# Fitting an antibody to a mycobacterial anti-sigma factor antagonist

This site on the anti-sigma factor antagonist of *Mycobacterium grossiae* mixes oily leucine and methionine side chains with charged arginines and glutamates. An antibody has to cover the oily patches while finding partners for the polar groups it shields from water.

Target sequence: MTVLSVGGDVDLATATTLSEQIRTVLGHRPPILVLDLTDVEFLASAGLQVLVDAYRTAPSTRVAVVAAGPATRRPITMTELHQLLELYPSLDKARAALGGD

Starting antibody Fv: VH: QVQLVESGGGLVQPGRSLRLSCAASGFSFDDSAAHWVRQVPGKGLEWVSGIFWIGDTTVYADFVKGRFTIARDNAKNSLFLQMNSLRAEDTALYYCAKHGLTDSRSYPGMYVWGQGTTVTVSS VL: AIQMTQSPSSLSASVGDRVTITCRTSQTKNIIINWYQQKPGKAPKLLIYDADYLESGVPSRFSGSGYGTDFTLTISSLQPEDFATYFCQQTGTSLSAFGQGTKVEIK

Predicted structure:
Amino acid sequence: MTVLSVGGDVDLATATTLSEQIRTVLGHRPPILVLDLTDVEFLASAGLQVLVDAYRTAPSTRVAVVAAGPATRRPITMTELHQLLELYPSLDKARAALGGD
Amino acid sequence: QVQLVESGGGLVQPGRSLRLSCAASGFSFDDSAAHWVRQVPGKGLEWVSGIFWIGDTTVYADFVKGRFTIARDNAKNSLFLQMNSLRAEDTALYYCAKHGLTDSRSYPGMYVWGQGTTVTVSS
Amino acid sequence: AIQMTQSPSSLSASVGDRVTITCRTSQTKNIIINWYQQKPGKAPKLLIYDADYLESGVPSRFSGSGYGTDFTLTISSLQPEDFATYFCQQTGTSLSAFGQGTKVEIK
Repeated sequence: MTVLSVGGDVDLATATTLSEQIRTVLGHRPPILVLDLTDVEFLASAGLQVLVDAYRTAPSTRVAVVAAGPATRRPITMTELHQLLELYPSLDKARAALGGD
Repeated sequence: QVQLVESGGGLVQPGRSLRLSCAASGFSFDDSAAHWVRQVPGKGLEWVSGIFWIGDTTVYADFVKGRFTIARDNAKNSLFLQMNSLRAEDTALYYCAKHGLTDSRSYPGMYVWGQGTTVTVSS
Repeated sequence: AIQMTQSPSSLSASVGDRVTITCRTSQTKNIIINWYQQKPGKAPKLLIYDADYLESGVPSRFSGSGYGTDFTLTISSLQPEDFATYFCQQTGTSLSAFGQGTKVEIK
């Protein structure tokens, strides 16, 4: 299980950097990638696009997202992307659900 | 002012097909998820299908999978539900519903519902 | 199939009463619970999303709580405009389902 921790603002100005980091990690073909958004302060639509692109472009990798606060969980649930993304309230809960694989 | 208007309902025999339409005004289908939800008169709500603004990803309730197809036409600002192999239990008022926001600082304006279109499947 | 069990199916209450409606799901992981209000002849209106986040424009007397499999909608002091049918909705990975509804009637 590979964990990528994200912090600060995820918006149009920063989304490309995050997308490149995700692409690098996915290039190693991990069985599980967890995108930990715990420290993200703001998640704009450009950031939502990056999350969905990770889901869509890595069919051999199980992509999960950790988001609990209003800055991250609300944008995901209000756009109903939680129906596509595996969403967890904490890294501990994601580890438990994904079997520590 | 935002509105959703459903059309295409009617009386149809079992085994036949109908195509429902939902036209949006005051906002777009290409910026949020959109859904079909049905309600049997005097009963509860049943989610039927959804389509997402990214990649036109579609999801379906198990009871309609393989029979119904959701689609979106951004040029016509419209959502569609193609219903094949209709059964009596598909008789319901069909709503379209849409979430209108993609920006976390502009959380939901409104979850917008139409007034519905009635489908009756009967011999 | 995913099942939503909503309780009670109906209740009678007076203006000013505290009303509690519960919703239980058969699924324990990766789920979001929303609450809707529906008045006769009208489309449903979203009240609460993701268990406890109040929709914009919804009065603060409405609240939601719960986690895991058990979720609650509470109206702290029932008002005349609150007599309606209430639905919970579960959404999750490739799934959405509604409870059967709770009709709140004037006593």

All structures here are computed, and every verdict on binding is a prediction drawn from them rather than a measurement. Residues labelled heavy or light belong to the antibody, numbered sequentially along each chain; all others are the target's. Each trial alters the working design, the best so far.

## Trial 1: tyrosine in place of heavy Phe52, glutamate in place of light Asp50

Heavy Phe52, in CDR-H2, rests against Glu80, Leu81, Gln83 and Leu84. Light Asp50, in CDR-L2, forms a salt bridge with Arg73.

These swaps reduce predicted affinity and are dropped. The variant's position is uncertain, so any reason is tentative: the added hydroxyl may suit the leucines poorly, or the longer acid may misalign the bridge.

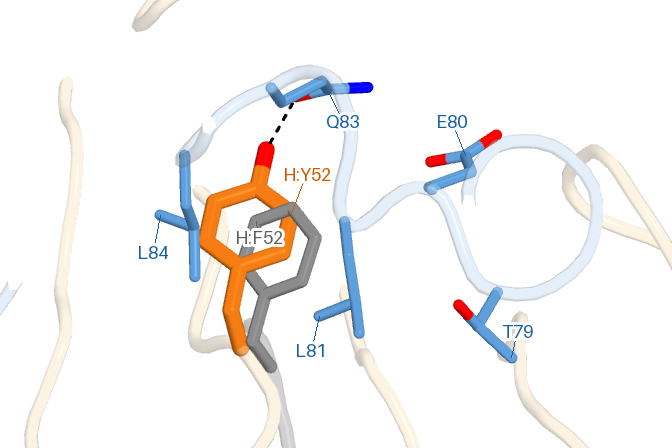
Tyrosine in place of heavy Phe52 near Glu80, Leu81 and Leu84, with the old side chain gray, the new orange and target residues blue. Dashes in these pictures mark polar contacts in a single prediction; a bond that most other predictions lack is treated as absent in the text.

## Trial 2: leucine in place of heavy Phe52, asparagine in place of light Asp50

The same ring and salt-bridging acid are exchanged.

The predicted effect is weaker binding, with no reliable placement. Leucine gives up the flat aromatic face and asparagine the charge; either could matter.

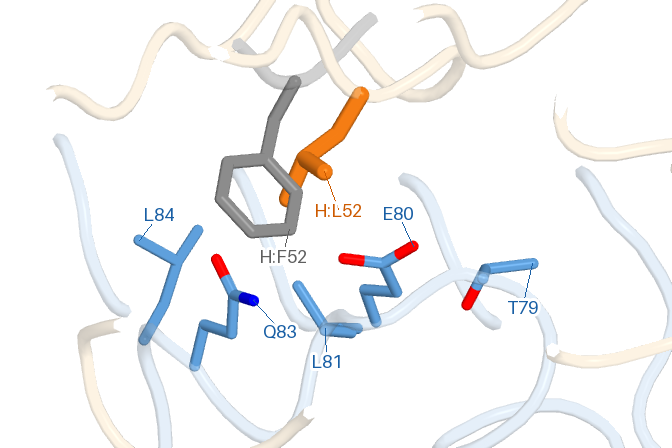
Leucine in place of heavy Phe52, with Glu80, Leu81 and Leu84.

## Trial 3: arginine in place of heavy Phe52, aspartate in place of heavy Tyr107

Heavy Phe52 covers its leucine patch, while heavy Tyr107, in CDR-H3, lies against Arg74 and Met78.

Predicted affinity decreases relative to the working design, and the arrangement is unresolved. Putting charges where rings covered nonpolar surface is plausibly costly, even with opposite charges nearby.

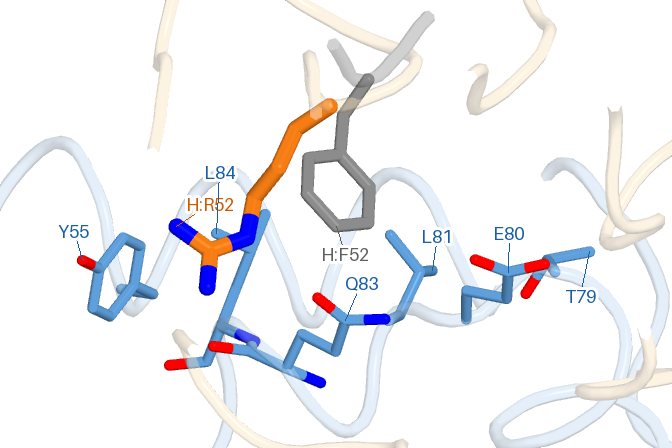
Arginine in place of heavy Phe52, laid onto the earlier pose, near Tyr55, Glu80 and Leu84.

## Trial 4: glutamine in place of heavy Ala33, arginine in place of light Thr91

Heavy Ala33, in CDR-H1, touches Glu80. Light Thr91, in CDR-L3, hydrogen-bonds to His82 and meets Gln83.

When these swaps are introduced, predicted binding is weakened. No dependable structure emerges, but both replacements are larger and may crowd the interface.

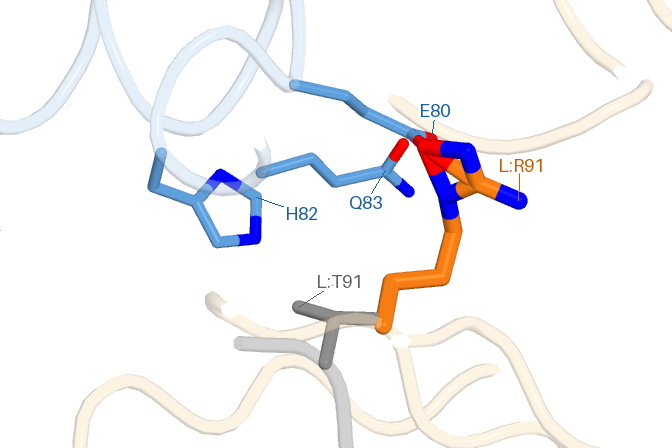
Arginine in place of light Thr91, with Glu80, His82 and Gln83.

## Trial 5: glutamate in place of heavy Thr57, arginine in place of heavy His99

Heavy Thr57, in CDR-H2, touches Leu84. Heavy His99, in CDR-H3, rests on Met78 and hydrogen-bonds to its backbone.

With both applied, contact with the target is expected to strengthen, and they enter the working design. Heavy Glu57 reaches Tyr55 as well as Leu84, and heavy Arg99 preserves the Met78 contacts. Heavy Trp53 gains Thr79 and Leu81, while heavy Ser104 loses Pro75. Broader coverage may explain the gain, though neither swap can be credited alone.

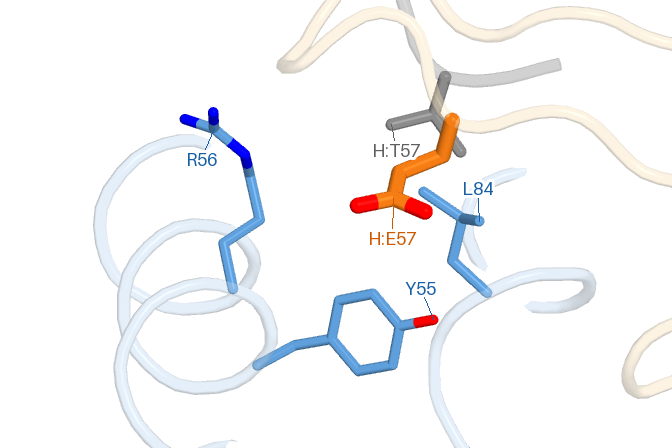
Glutamate in place of heavy Thr57, with Tyr55, Arg56 and Leu84.

## Trial 6: serine in place of heavy Phe52, tryptophan in place of light Asp50

Heavy Phe52 now contacts Glu80, Gln83 and Leu84; light Asp50 still pairs with Arg73.

For predicted binding, the pair is severely detrimental, and the fit is undetermined. Serine could leave a cavity, and bulky tryptophan cannot form the salt bridge.

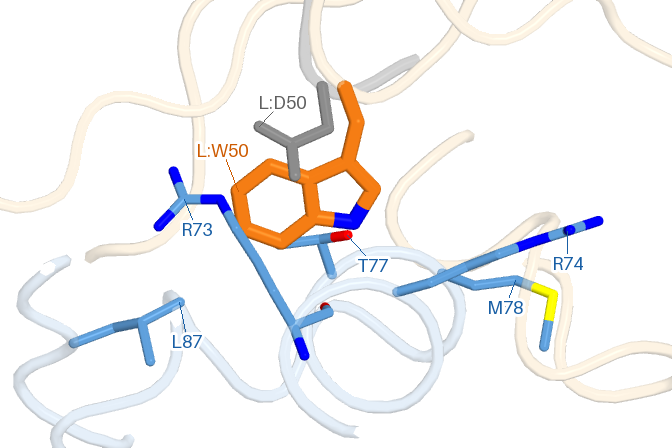
Tryptophan in place of light Asp50, laid onto the earlier pose, near Arg73, Arg74 and Met78.

## Trial 7: glutamine in place of light Tyr49

This framework tyrosine, just before CDR-L2, leans on Met78.

The swap enhances predicted affinity and is kept. Light Gln49 retains Met78 and adds a hydrogen bond to the Thr77 backbone, while light Tyr53 also reaches Met78. The flexible amide probably satisfies a backbone group that the rigid ring cannot.

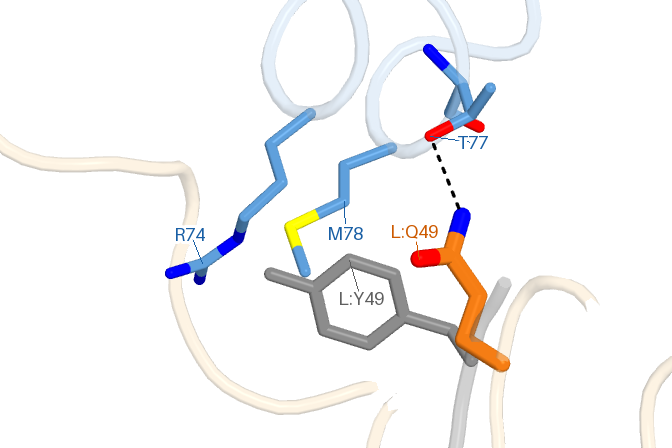
Glutamine in place of light Tyr49, with Arg74, Thr77 and Met78.

## Trial 8: glutamate in place of heavy Ser32

This CDR-H1 serine sits against Thr79.

The expected effect is much weaker binding. Heavy Glu32 finds no lasting partner, and light Gln49 and light Tyr53 lose Met78. New contacts from heavy Phe52, Trp53 and Leu101 apparently fail to compensate. A long, charged side chain may fit poorly here and shift the interface.

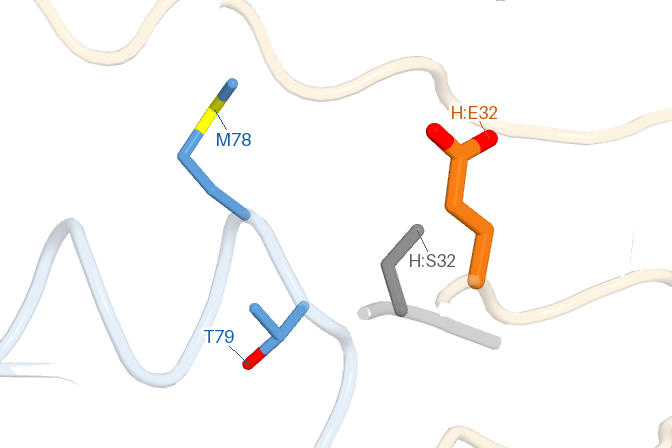
Glutamate in place of heavy Ser32, with Met78 and Thr79.

## Trial 9: glycine in place of heavy Ala33, arginine in place of light Tyr53

Heavy Ala33 meets Glu80, and light Tyr53, in CDR-L2, spans Arg74 and Met78.

Predicted affinity falls far below the working design's, with no trustworthy pose. Glycine removes a packing methyl group, while the new arginine may repel Arg74.

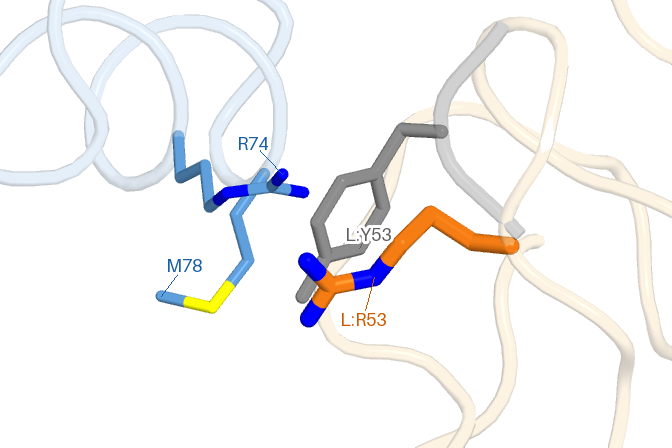
Arginine in place of light Tyr53, with Arg74 and Met78.

## Trial 10: glycine in place of heavy Asp56, asparagine in place of light Ser96

Heavy Asp56, in CDR-H2, only grazes Arg56; light Ser96, in CDR-L3, brushes Gln83.

When these swaps are introduced, predicted binding is essentially unchanged, and the working design stands. The glycine makes no stable contact, the asparagine still brushes Gln83, and heavy Phe52 gains Glu80. Such marginal positions probably contribute little.

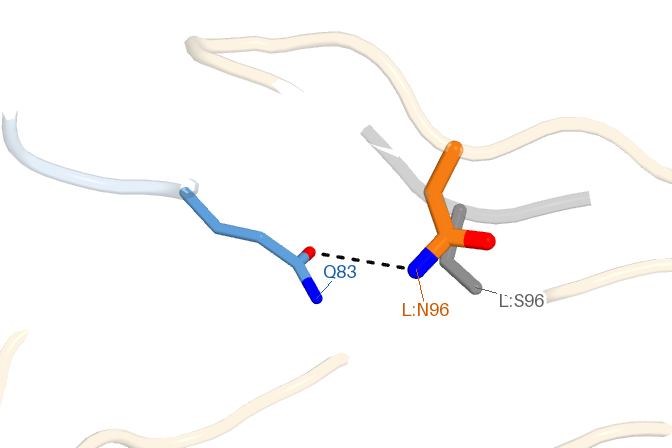
Asparagine in place of light Ser96, beside Gln83.

## Trial 11: tryptophan in place of heavy Pro108, aspartate in place of light Lys29

Heavy Pro108, in CDR-H3, rests on Met78. Light Lys29, in CDR-L1, scarcely reaches Ala97.

With these applied, modelled contact with the target strengthens, and both carry forward. Light Asp29 settles against Tyr88 and Ala97, whereas heavy Trp108 only skims Met78. The shorter side chain may fit that edge better, but the contributions cannot be separated.

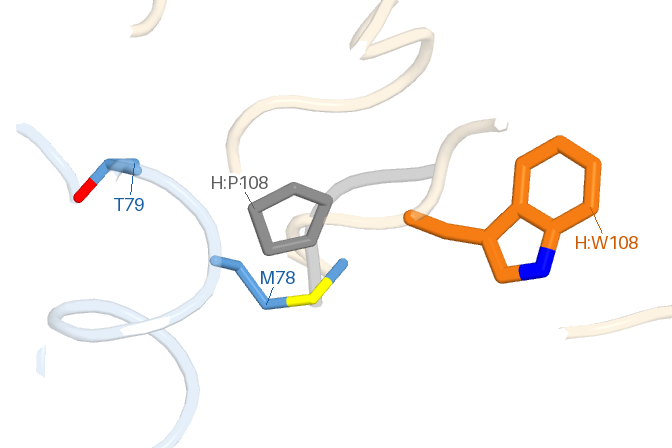
Tryptophan in place of heavy Pro108, with Met78 and Thr79.

## Trial 12: aspartate in place of heavy Gly55, tyrosine in place of light Gln49

Heavy Gly55, in CDR-H2, lightly touches Arg56. Light Gln49 holds Met78 and the Thr77 backbone.

For predicted binding, this combination is detrimental. Heavy Asp55 forms a salt bridge with Arg56 but approaches the negative Asp53, and the tyrosine keeps only Met78. Repulsion and the lost hydrogen bond may outweigh the bridge.

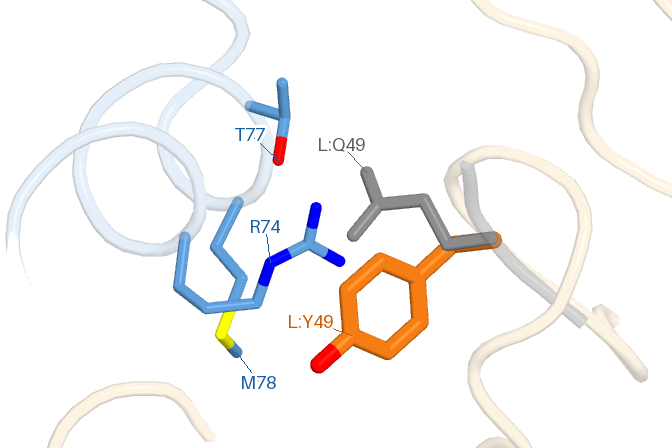
Tyrosine in place of light Gln49, with Arg74, Thr77 and Met78.

## Trial 13: tyrosine in place of light Gln49, lysine in place of light Ser94

Light Gln49 bonds to Thr77, and light Ser94, in CDR-L3, shares a backbone-to-backbone hydrogen bond with Gln83.

These swaps reduce predicted affinity. The lysine preserves the backbone bond; the tyrosine touches Met78 and hydrogen-bonds to Arg74 but loses Thr77. This fits a preference for glutamine, although the lysine may share the cost.

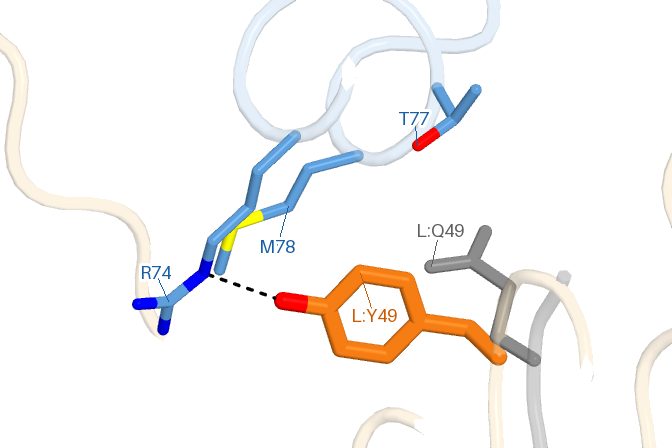
Tyrosine in place of light Gln49, shown alongside Arg74, Thr77 and Met78.

## Trial 14: threonine in place of heavy Trp108, lysine in place of light Ser94

Heavy Trp108 skims Met78, and light Ser94 holds the Gln83 backbone.

The computed effect is far weaker binding, with the placement in doubt. The old contacts do not explain so large a loss; perhaps tryptophan supports its loop's shape, or lysine crowds its neighbors.

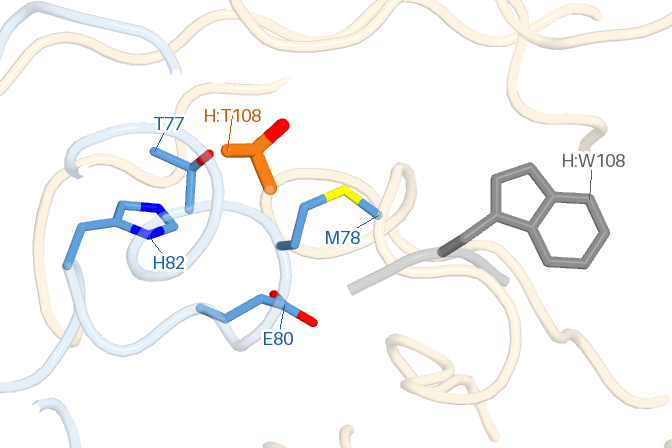
Threonine in place of heavy Trp108, laid onto the earlier pose, near Thr77, Met78 and His82.

## Trial 15: isoleucine in place of light Asn30, threonine in place of light Gly92

Light Asn30, in CDR-L1, hydrogen-bonds to Glu86 and lies against Tyr88. Light Gly92, in CDR-L3, just reaches His82 and Gln83.

Predicted affinity drops sharply relative to the working design, and no convincing complex results. Isoleucine's side chain cannot hydrogen-bond, and threonine may strain a loop shaped around glycine.

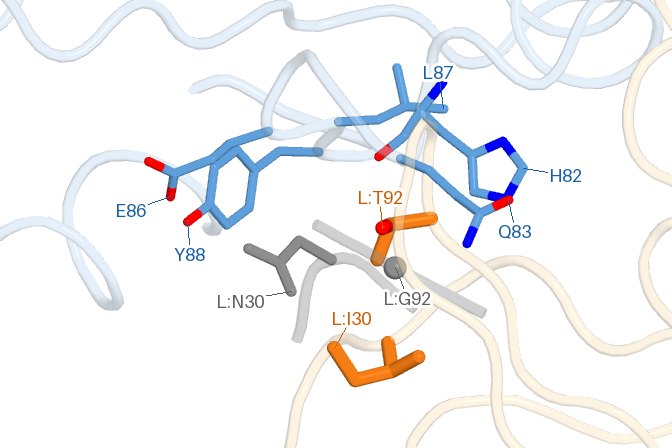
Isoleucine in place of light Asn30 and threonine in place of light Gly92, laid onto the earlier pose, near His82, Gln83, Glu86 and Tyr88.

## Trial 16: leucine in place of light Ser94

The serine's contact is its backbone bond to Gln83.

When leucine is introduced, predicted binding is greatly weakened and the pose becomes unreliable. That contact alone does not explain this, since lysine retains it in trial 13. Larger side chains may disturb the loop, especially a branched, oily one.

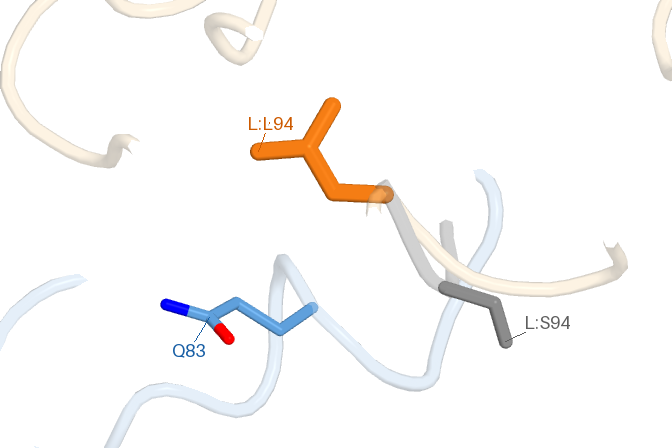
Leucine in place of light Ser94, beside Gln83.

## Trial 17: tryptophan in place of light Asn30, methionine in place of light Leu95

Light Asn30 engages Glu86 and Tyr88, while light Leu95, in CDR-L3, bonds to Gln83 through its backbone.

With these applied, contact with the target is expected to weaken greatly, and the geometry is unsettled. Like isoleucine, tryptophan removes the small amide facing Glu86, a plausible cost, though methionine may contribute.

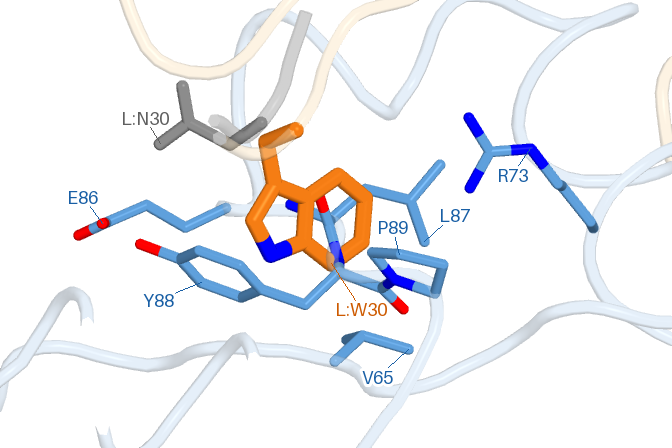
Tryptophan in place of light Asn30, laid onto the earlier pose, near Glu86, Leu87 and Tyr88.

## What this target wants from a binder

The best design comes from trial 11 and carries heavy Glu57, Arg99 and Trp108 with light Asp29 and Gln49. It is predicted to bind far better than the start, with moderate confidence in its interface.

Final sequence: VH: QVQLVESGGGLVQPGRSLRLSCAASGFSFDDSAAHWVRQVPGKGLEWVSGIFWIGDETVYADFVKGRFTIARDNAKNSLFLQMNSLRAEDTALYYCAKRGLTDSRSYWGMYVWGQGTTVTVSS VL: AIQMTQSPSSLSASVGDRVTITCRTSQTDNIIINWYQQKPGKAPKLLIQDADYLESGVPSRFSGSGYGTDFTLTISSLQPEDFATYFCQQTGTSLSAFGQGTKVEIK

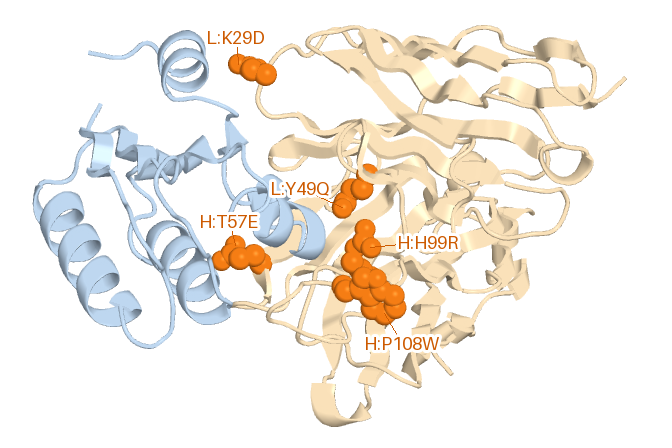
The final complex, target pale blue and antibody pale orange, with side chains that differ from the start as orange spheres.

The predictions favor large nonpolar side chains over the oily patches: heavy Phe52 on Leu84, heavy Trp53 on Thr79 and Leu81, heavy Ile54 on Val52, and heavy Tyr107 across Leu48, Pro75 and Met78. Heavy Arg99 also covers Met78, and light Tyr53 lies on Arg74.

Around these, they favor well-placed polar partners. Light Asp50 and heavy Glu57 form salt bridges with Arg73 and Arg56. Heavy His35 hydrogen-bonds to Glu80, light Thr91 to His82 and light Asn30 to Glu86, with light Asp29 resting beside Tyr88. Light Gln49, the only gain isolated by a single swap, bonds to the Thr77 backbone, while the backbones of light Ser94 and Leu95 hold Gln83.

The clearest things to avoid are glutamate at heavy 32 and leucine at light 94, where small serines fare much better in the models. Paired swaps also caution against replacing heavy Phe52, heavy Ala33, light Asp50 or light Asn30, and against adding a charge near a like charge on the target.